# Building a Binder for a Treble-Clef Zinc-Finger Domain

Our target was the elongation factor G-binding protein C-terminal treble-clef zinc-finger domain-containing protein from Nocardiaceae.

Target: MRHPTKTEIMSSLVNSSRNKAKSMSFPNNFDEVQWSDRDFYGWIDPRASHRAYLVTDHRSELVAVEFRVAAVDPIRTRGVMCNLCRSMRRSGEAALFTAQKAGPAGKAANSVGTYICVDFDCSLYVRNAKPLSDPQPERSLLSETRIENLRRRLDGFLTRIVGASSAGR

Starting design, an 80-residue minibinder: DKALRELAEIFLNFLRQHRETGEDLEDQLESFRAYARERYGIDFRRLGRSSSEAFLRLIREIDPDFGKAEDYAIYRRLLA

Predicted structure:
């Protein structure tokens, strides 16, 4: 995706107030992010470990989403699959992220959740640009097919948050 | 045995993830089947009767609350 500025990201937040957007913290390495290799970028707020963000192009518009990060999975839980890239992750390497729906539905406590890799490197995993330690379910698929699957799942998830028609353009 | 037990733990996690997220069940089941093939060479669609009974027994051992009608429907879809 194209490289957004911090200001563009803060202005693109669809499920949070403008006042809360001013409290966004960015990771120290934000300026080093390789946006050309990514379908999305995400991070856990370095000042608030229970809050996270995801930024992507959704239907040709920059969209940012605020999440709450669920508590760490129980120790006895084995194997957690990321819903976006379908990588099999060990306990703690993927987590439940929940987002309030945009607009009036969000005020009615309507939320959607999904499991995402806590490193937000899904785009790198589907491109074989970052290794995984365990065998993966989509290993036999072409990288192009895995990228298309990632983009489809991401689009479906974002549509659950913002609805079928984007109000922001 | 160890493979089936690990797969039973992972299958129960998929059921929990599905309940928490409402994601597409068939896509999740296919990803689980693919993981079993890639990690252990186990094909749930060609699983023998004794192995499927052992798998179900392990599921019930790990989660005594398993066995509502929806649970069995999902289990049958895994094997279909």
């Amino acid at each position: 995706m194209r490289h957004p500025t911090k200001t563009e990201i803060m202005s693109s937040l669809v499920n949070s107030s403008r006042n809360k957007a001013k409290s966004m913290s960015f990771p120290n390495n934000f300026d080093e992010v390789q946006w050309s290799d990514r379908d999305f970028y995400g991070w856990i707020d370095p000042r608030a470990s229970h809050r996270a963000y995801l930024v992507t192009d959704h239907r040709s518009e920059l969209v940012a989403v605020e999440f709450r990060v669920a508590a760490v999975d129980p120790i006895r839980t084995r194997g957690v699959m990321c819903n976006l890239c379908r990588s099999m992750r060990r306990s703690g390497e993927a987590a439940l992220f929940t987002a309030q729906k945009a607009g009036p539905a969000g005020k009615a406590a309507n939320s959607v959740g999904t499991y995402i890799c806590v490193d937000f490197d899904c785009s790198l995993y589907v491109r074989n640009a970052k290794p995984l330690s365990d065998p993966q379910p989509e290993r036999s698929l072409l990288s192009e097919t895995r990228i298309e699957n990632l983009r489809r799942r991401l689009d479906g998830f974002l549509t659950r948050i913002v609805g079928a028609s984007s109000a922001g353009r | 045995d160890k493979a089936l037990r690990e797969l039973a733990e992972i299958f129960l996690n998929f059921l929990r993830q599905h309940r928490e997220t409402g994601e597409d069940l068939e896509d999740q089941l296919e990803s689980f089947r693919a993981y079993a093939r890639e990690r252990y060479g186990i094909d749930f669609r060609r699983l023998g009767r004794s192995s499927s009974e052992a798998f179900l027994r392990l599921i019930r051992e790990i989660d005594p609350d398993f066995g509502k009608a929806e649970d069995y429907a999902i289990y049958r879809r895994l094997l279909a």

All structures and outcomes here are computed, not measured: a structure prediction model scored each interface, and we read the effect of every sequence change from that score.

## The strand edge and the proline loop

The first mutant carried N13F in helix 1 and S31I in helix 2. It was predicted to bind far more weakly than the starting design, which therefore remained the template, our name for the running best. In the template, the binder's Asn13 side chain hydrogen-bonded to the backbone of target Arg78 and Gly79, while Ser31 packed against target Met81 and hydrogen-bonded to Arg86. The model could not place either new side chain with confidence. Phe and Ile side chains cannot form hydrogen bonds, which probably hurt, though the two mutations were never separated.

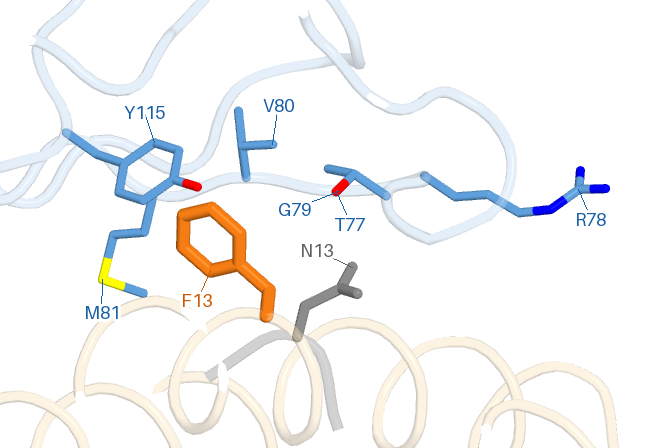
Close-up of N13F near target residues Arg78, Gly79 and Val80, with the old side chain in gray, the new one in orange and the target in blue. Dashes in these pictures mark polar contacts in a single prediction; some don't hold up in repeat predictions, and the text doesn't count them.

The next mutant combined G22S, in the loop between the helices, with A34G in helix 2. Predicted affinity was higher, and this became the template. Ser22 made only a glancing contact with target Arg160, where Gly22 had made no steady one. At position 34, packing on target Pro137 thinned to a light touch. Elsewhere, the binder's Asp27 added a salt bridge with target Arg152, and its Tyr35 reached Asp134. The extra salt bridge may have helped, but we can't say which mutation deserved the credit.

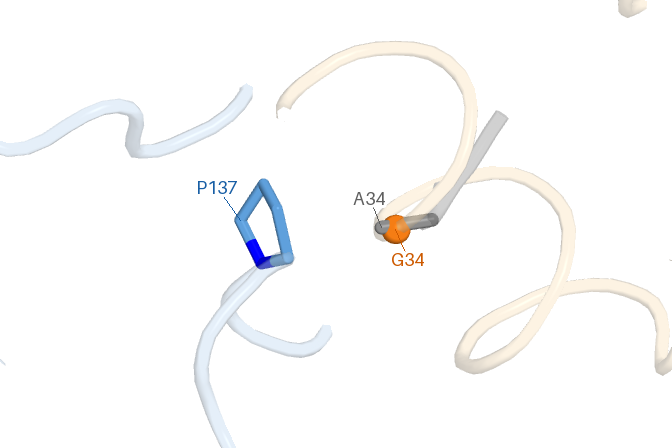
Close-up of A34G beside target residue Pro137.

## Around Met88 and Arg78

I10V in helix 1 came together with E38A in helix 2. The pair was predicted to weaken binding, so the template stayed. Ile10 had packed on target Arg78 and Met88; Val10 only grazed them. Ala38 gave up Glu38's salt bridge with target Arg139 and its packing on Pro137, but still packed on Pro135 and Arg139 and gained a backbone hydrogen bond to Arg139. The binder's Tyr35 also lost Asp134. A likely contributor was Val's smaller side chain, which covers less of Met88.

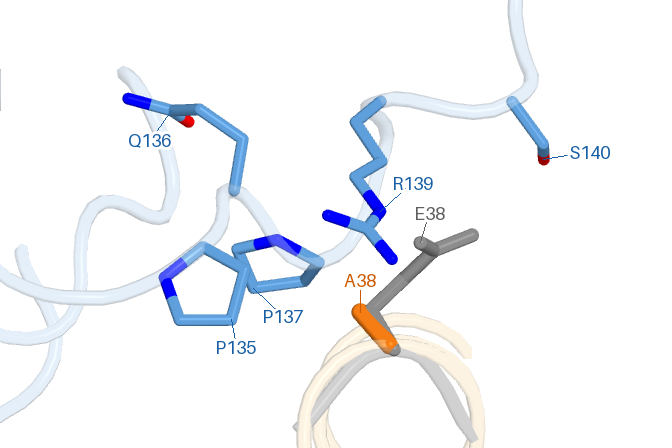
Close-up of E38A near target residues Pro135, Pro137 and Arg139.

The same two positions changed again in I10D with E38D. This mutant was predicted to impair binding severely, and the template was kept. Asp10 formed a salt bridge with target Arg78 but no longer packed on Met88. Asp38 still packed on Arg139, without Glu38's salt bridge or its contacts with Pro135 and Pro137. Our inference is that a charged group is a poor partner for the nonpolar Met88, and one new salt bridge did not make up for that.

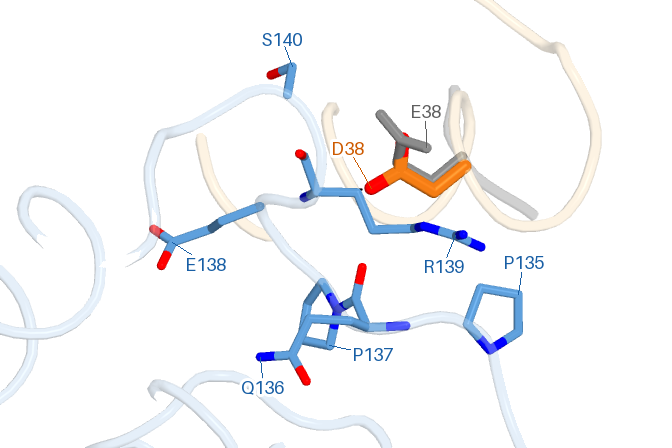
Close-up of E38D near target residues Pro135, Pro137 and Arg139.

Next came D1S, at the binder's N-terminal end, and F14V in helix 1. Predicted affinity rose, and the mutant became the new template. Neither Asp1 nor Ser1 held a steady target contact. Phe14 had none either, and Val14 just brushed target Met81. Meanwhile Ile10 lost its packing on Arg78, and Tyr35 lost Asp134. The contacts therefore don't account for the gain, and the two mutations remain unseparated.

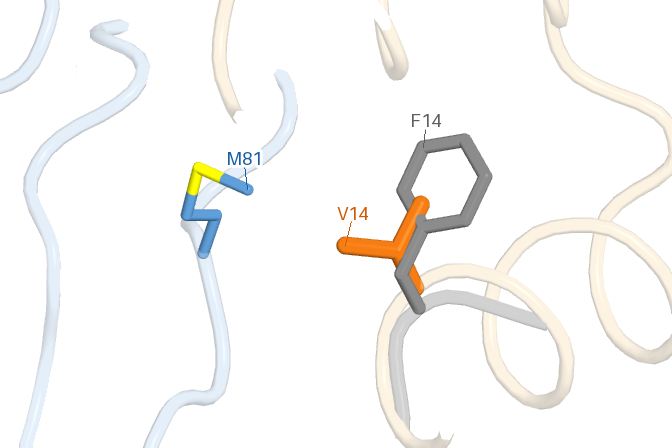
Close-up of F14V beside target residue Met81.

## The arginine cluster and its neighbors

Two helix 2 mutations, D27Q and S31E, were then made together. Binding was predicted to be far weaker, leaving the template in place. Asp27 had formed salt bridges with three target arginines, Arg86, Arg152 and Arg153. Ser31 had packed on Met81 and Arg86 and hydrogen-bonded to Arg86. Neither replacement was placed confidently. Gln is neutral, so it could not have kept the salt bridges, which is a plausible part of the loss.

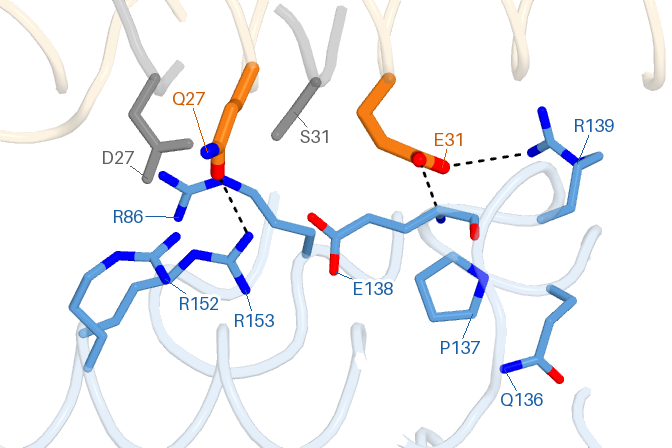
Close-up of S31E and D27Q near target residues Arg86, Arg152 and Arg153.

A four-part mutant followed: E6D and R16K in helix 1, D27V and G34E in helix 2. It was predicted to bind much less well, and the template did not change. Asp6 preserved Glu6's salt bridge with target Arg78. Lys16 kept the salt bridge with Asp73 but lost Arg16's packing on Arg76. Val27 merely skimmed Arg86, and all three of Asp27's salt bridges were gone. Glu34 packed on target Glu138 and its side chain hydrogen-bonded to the backbone of Glu138 and Arg139. Losing the negative charge at position 27 is the likeliest reason, although four changes came at once.

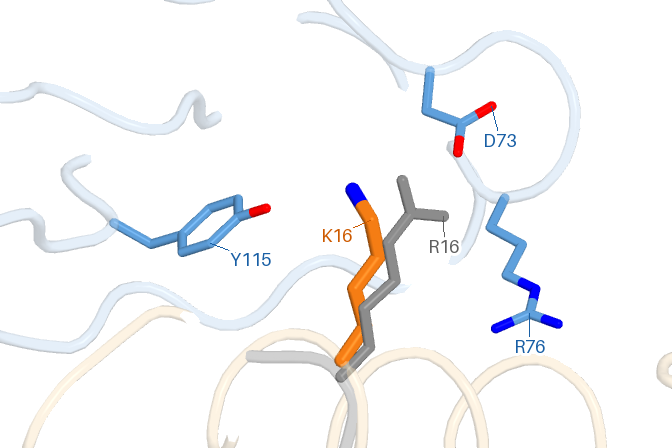
Close-up of R16K near target residues Asp73, Arg76 and Tyr115.

E23A in the loop was paired with E38A in helix 2. Predicted affinity was essentially unchanged, and the template was retained. Glu23 had packed on target Asn83 and hydrogen-bonded to Asn83 and Thr114; Ala23 lightly touched Asn83 and Arg160. At position 38, packing on Arg139 gave way to a backbone hydrogen bond to the same residue. The binder's Asn13 gained packing on Val80, and Arg16 gained a hydrogen bond to the backbone of Arg76. Those gains may have offset the losses.

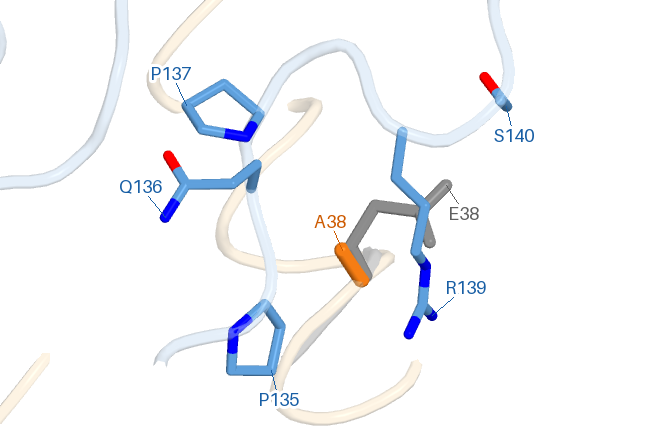
Close-up of E38A near target residues Pro135, Arg139 and Ser140.

The following mutant held E9K and R16K in helix 1, with Y35D and E38R in helix 2. It was predicted to impair binding badly, so we kept the template. Glu9 had formed a salt bridge with target Arg78, Arg16 had bridged Asp73 and packed on Arg76, Tyr35 had packed on Met88 and Pro137, and Glu38 had packed on Arg139. None of the four new side chains had a confident placement. Lys9 would bring positive charge toward Arg78, a reasonable suspect among several.

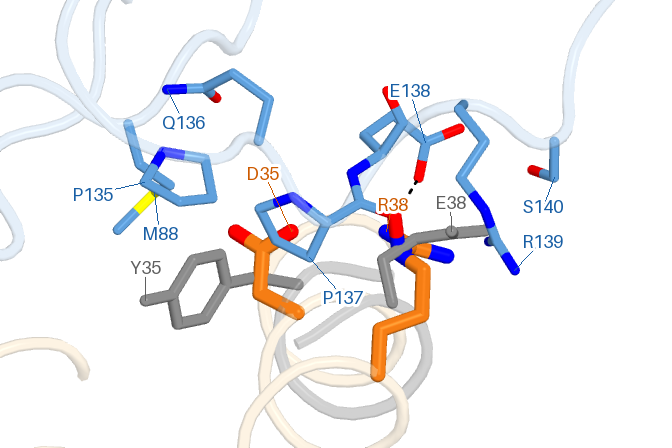
Close-up of E38R and Y35D near target residues Met88, Pro137 and Arg139.

E6D in helix 1 and E38A in helix 2 were tried as a pair. Binding was predicted to be about as strong as before, and the template stood. Asp6 again held the salt bridge with target Arg78, as expected when the negative charge is conserved. Ala38 packed on Pro135 and Arg139 and made a backbone hydrogen bond to Arg139. Ile10 regained Arg78 and Tyr35 regained Asp134, while Ser31 lost its packing on Met81.

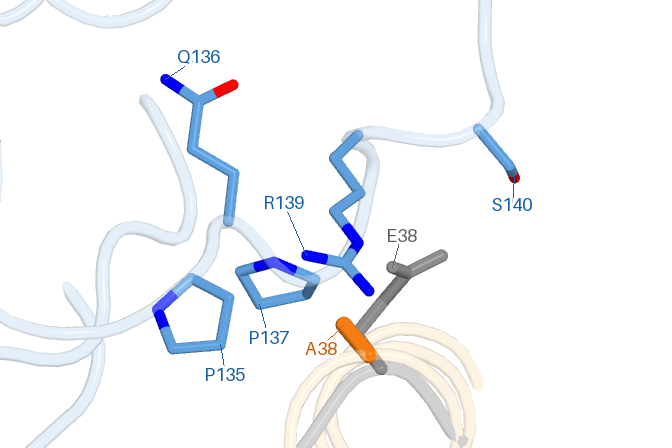
Close-up of E38A near target residues Pro135, Pro137 and Arg139.

## The Tyr115 corner and back to the prolines

E20L in helix 1 was combined with F32W, G34Y and R39F in helix 2. The mutant's predicted affinity was far lower, and the template remained. Glu20 had formed a salt bridge with target Arg76 and both packed on and hydrogen-bonded to Tyr115; Leu20 just touched Tyr115. Trp32 met Met81 as lightly as Phe32 had, and Phe39 still packed on Pro135. Tyr34 gained packing on Pro137 and Glu138 and a hydrogen bond to Ser140. Those additions did not rescue the design, and the lost charge at position 20 probably counted against it.

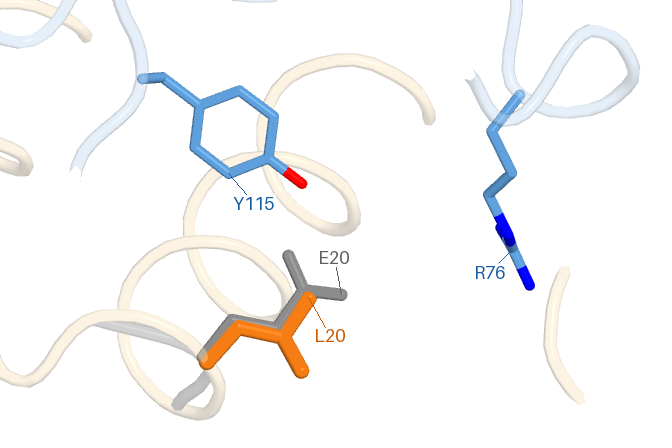
Close-up of E20L near target residues Arg76 and Tyr115.

Then V14I in helix 1 joined E38Y in helix 2. This pair was predicted to weaken binding greatly, and the template carried on. Ile14 lost Val14's faint contact with target Met81. Tyr38 packed on Pro137, Arg139 and Ser140 and hydrogen-bonded to Ser140, more contact than Glu38 had made. On helix 1, Glu20 stopped packing on Tyr115 and Thr21 on Thr114. These modest losses hardly explain so large a drop.

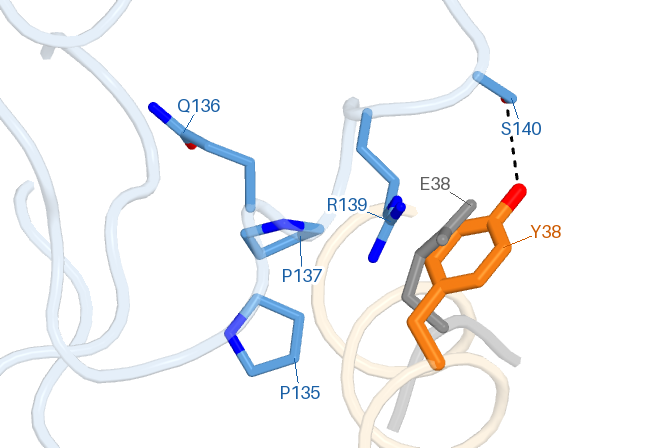
Close-up of E38Y near target residues Pro137, Arg139 and Ser140.

S22N in the loop was made alongside D27N in helix 2. It was predicted to weaken binding, though less drastically, and did not replace the template. Asn22 brushed target Arg160 just as Ser22 had. Asn27 kept only a slight contact with Arg86 and lost the salt bridges with Arg86, Arg152 and Arg153. Asn is close to Asp in size but neutral, so the missing charge is the natural suspect.

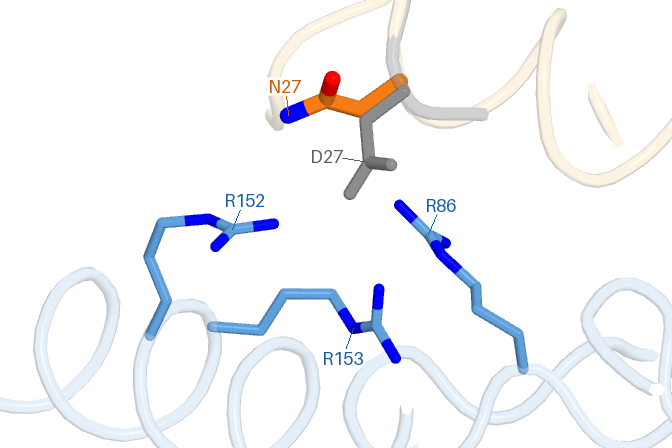
Close-up of D27N near target residues Arg86, Arg152 and Arg153.

Another four-part mutant brought S22Q and E23Q in the loop with G34A and R39K in helix 2. It was predicted to strengthen binding and became the template. Gln22 still only brushed target Arg160. Gln23 kept its packing on Asn83 and its hydrogen bond to Thr114, losing the one to Asn83. Ala34 packed on Pro137 again, and Lys39 stayed on Pro135. Asn13 gained packing on Val80 and Arg16 a hydrogen bond to the backbone of Arg76, while Glu38 lost Arg139. The contacts don't show which mutation mattered.

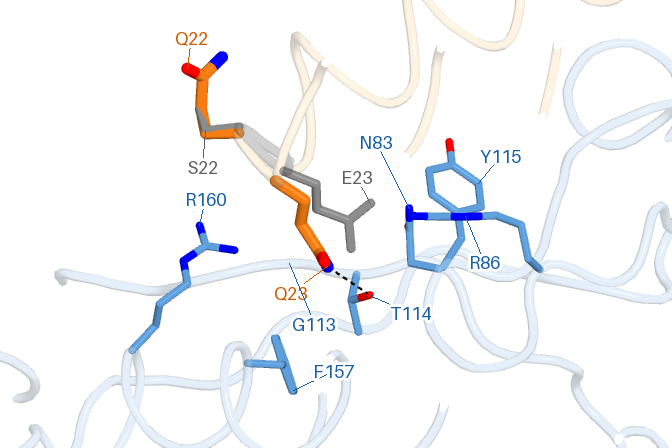
Close-up of E23Q and S22Q near target residues Asn83, Thr114 and Arg160.

## Arg86, Tyr115 and Arg76

Q22W in the loop and S31D in helix 2 came next. Predicted affinity fell sharply, and the template held. Trp22 made no steady target contact. Asp31 still packed on target Met81 and Arg86 and now formed a salt bridge with Arg86, but Asp27 lost its salt bridges with Arg86 and Arg153. Perhaps the second negative charge competed with Asp27 for the arginines.

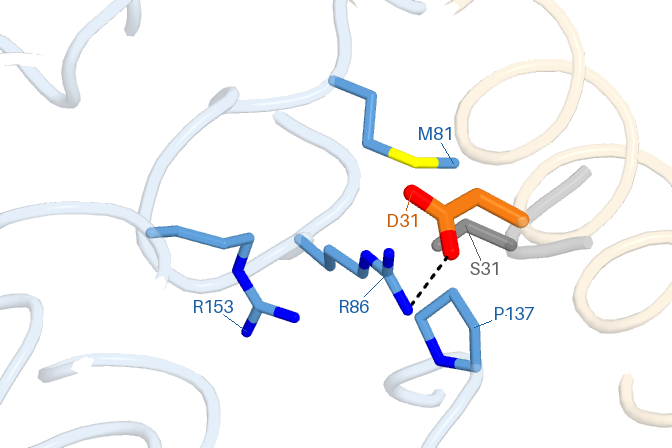
Close-up of S31D near target residues Met81, Arg86 and Arg153.

The next mutant contained E20V in helix 1, Q22R in the loop, and F32W and K39P in helix 2. Binding was predicted to be far weaker, and the template was unchanged. The whole binder shifted on the target. Val20 lost Glu20's salt bridge with Arg76 and its contacts with Leu96 and Tyr115, touching only Arg160. Arg22 found no steady contact, Trp32 still grazed Met81, and Pro39 still packed on Pro135. As with Leu20, a nonpolar side chain could not replace Glu20's charge, a probable contributor.

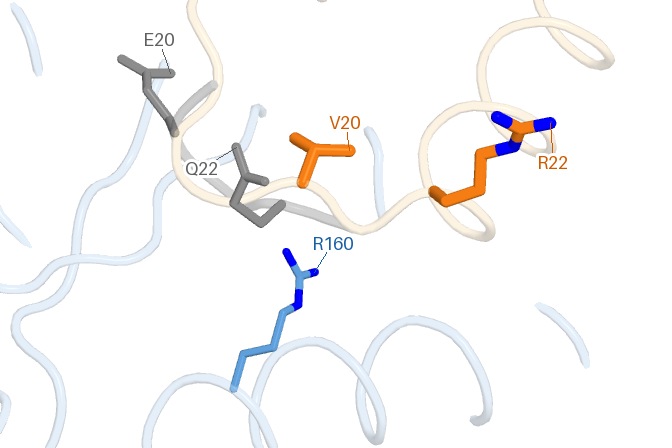
Close-up of E20V and Q22R near target residue Arg160, with the old binder laid onto the new pose.

R16D in helix 1 was tested with E38D in helix 2. The pair was predicted to impair binding, and the template was not replaced. Arg16 had packed on target Arg76 and hydrogen-bonded to its backbone, despite the like charges. Asp16 kept the packing and exchanged the hydrogen bond for a salt bridge. Asp38 lost Glu38's hydrogen bond to Ser140. Asn13 and Gln17 no longer packed on Val80, nor Ser31 on Met81. Better charge pairing at Arg76 was evidently not enough, and the contacts don't settle why.

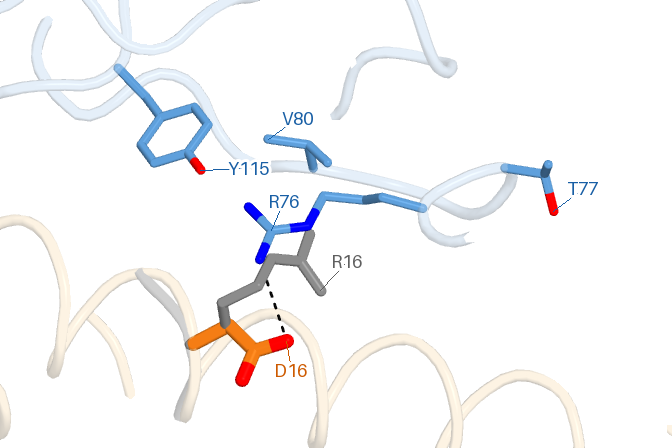
Close-up of R16D near target residues Arg76, Val80 and Tyr115.

## The final design

The best design overall was the mutant that introduced S22Q, E23Q, G34A and R39K. Compared with the start, it carried D1S, F14V, G22Q, E23Q and R39K, with Ala34 restored. Its predicted affinity was far higher than the starting design's.

Final design: SKALRELAEIFLNVLRQHRETQQDLEDQLESFRAYAREKYGIDFRRLGRSSSEAFLRLIREIDPDFGKAEDYAIYRRLLA

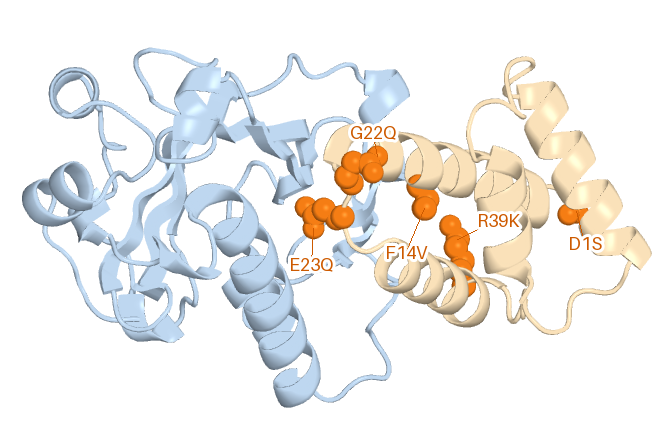
The whole final complex, with the target in pale blue, the binder in pale orange and the side chains that differ from the start as orange spheres.

## What this target wants from a binder

The predictions favor negative charge facing the target's arginines. Asp27 met Arg86, Arg152 and Arg153, and every mutant with Gln, Val or Asn there fell. Glu20 served Arg76 and Tyr115, and mutants with Leu or Val there fell heavily. Each had partner mutations, so the evidence is consistent rather than isolated. At position 6, Asp did Glu's job on Arg78.

Small polar side chains suit the strand edge: Asn13 for the backbone of Arg78 and Gly79, and Ser31 beside Met81 and Arg86. Ile, Glu and Asp at position 31 all appeared in much weaker predicted binders. Over Met88, Ile10 and Tyr35 are the side chains to keep; Val10, Asp10 and Asp35 came only with losses.

Position 38 is forgiving of Ala, which twice left predictions level, but no mutant with Asp, Arg or Tyr there improved. Near the prolines, Ala34 and Lys39 belong to the best design, though Gly34 also appeared in an improved one. In the loop, Gln22 and Gln23 are favored as part of a set. The predictions advise against bulky or nonpolar replacements at polar contacts, and against counting a new contact as a gain before checking what the rest of the interface lost.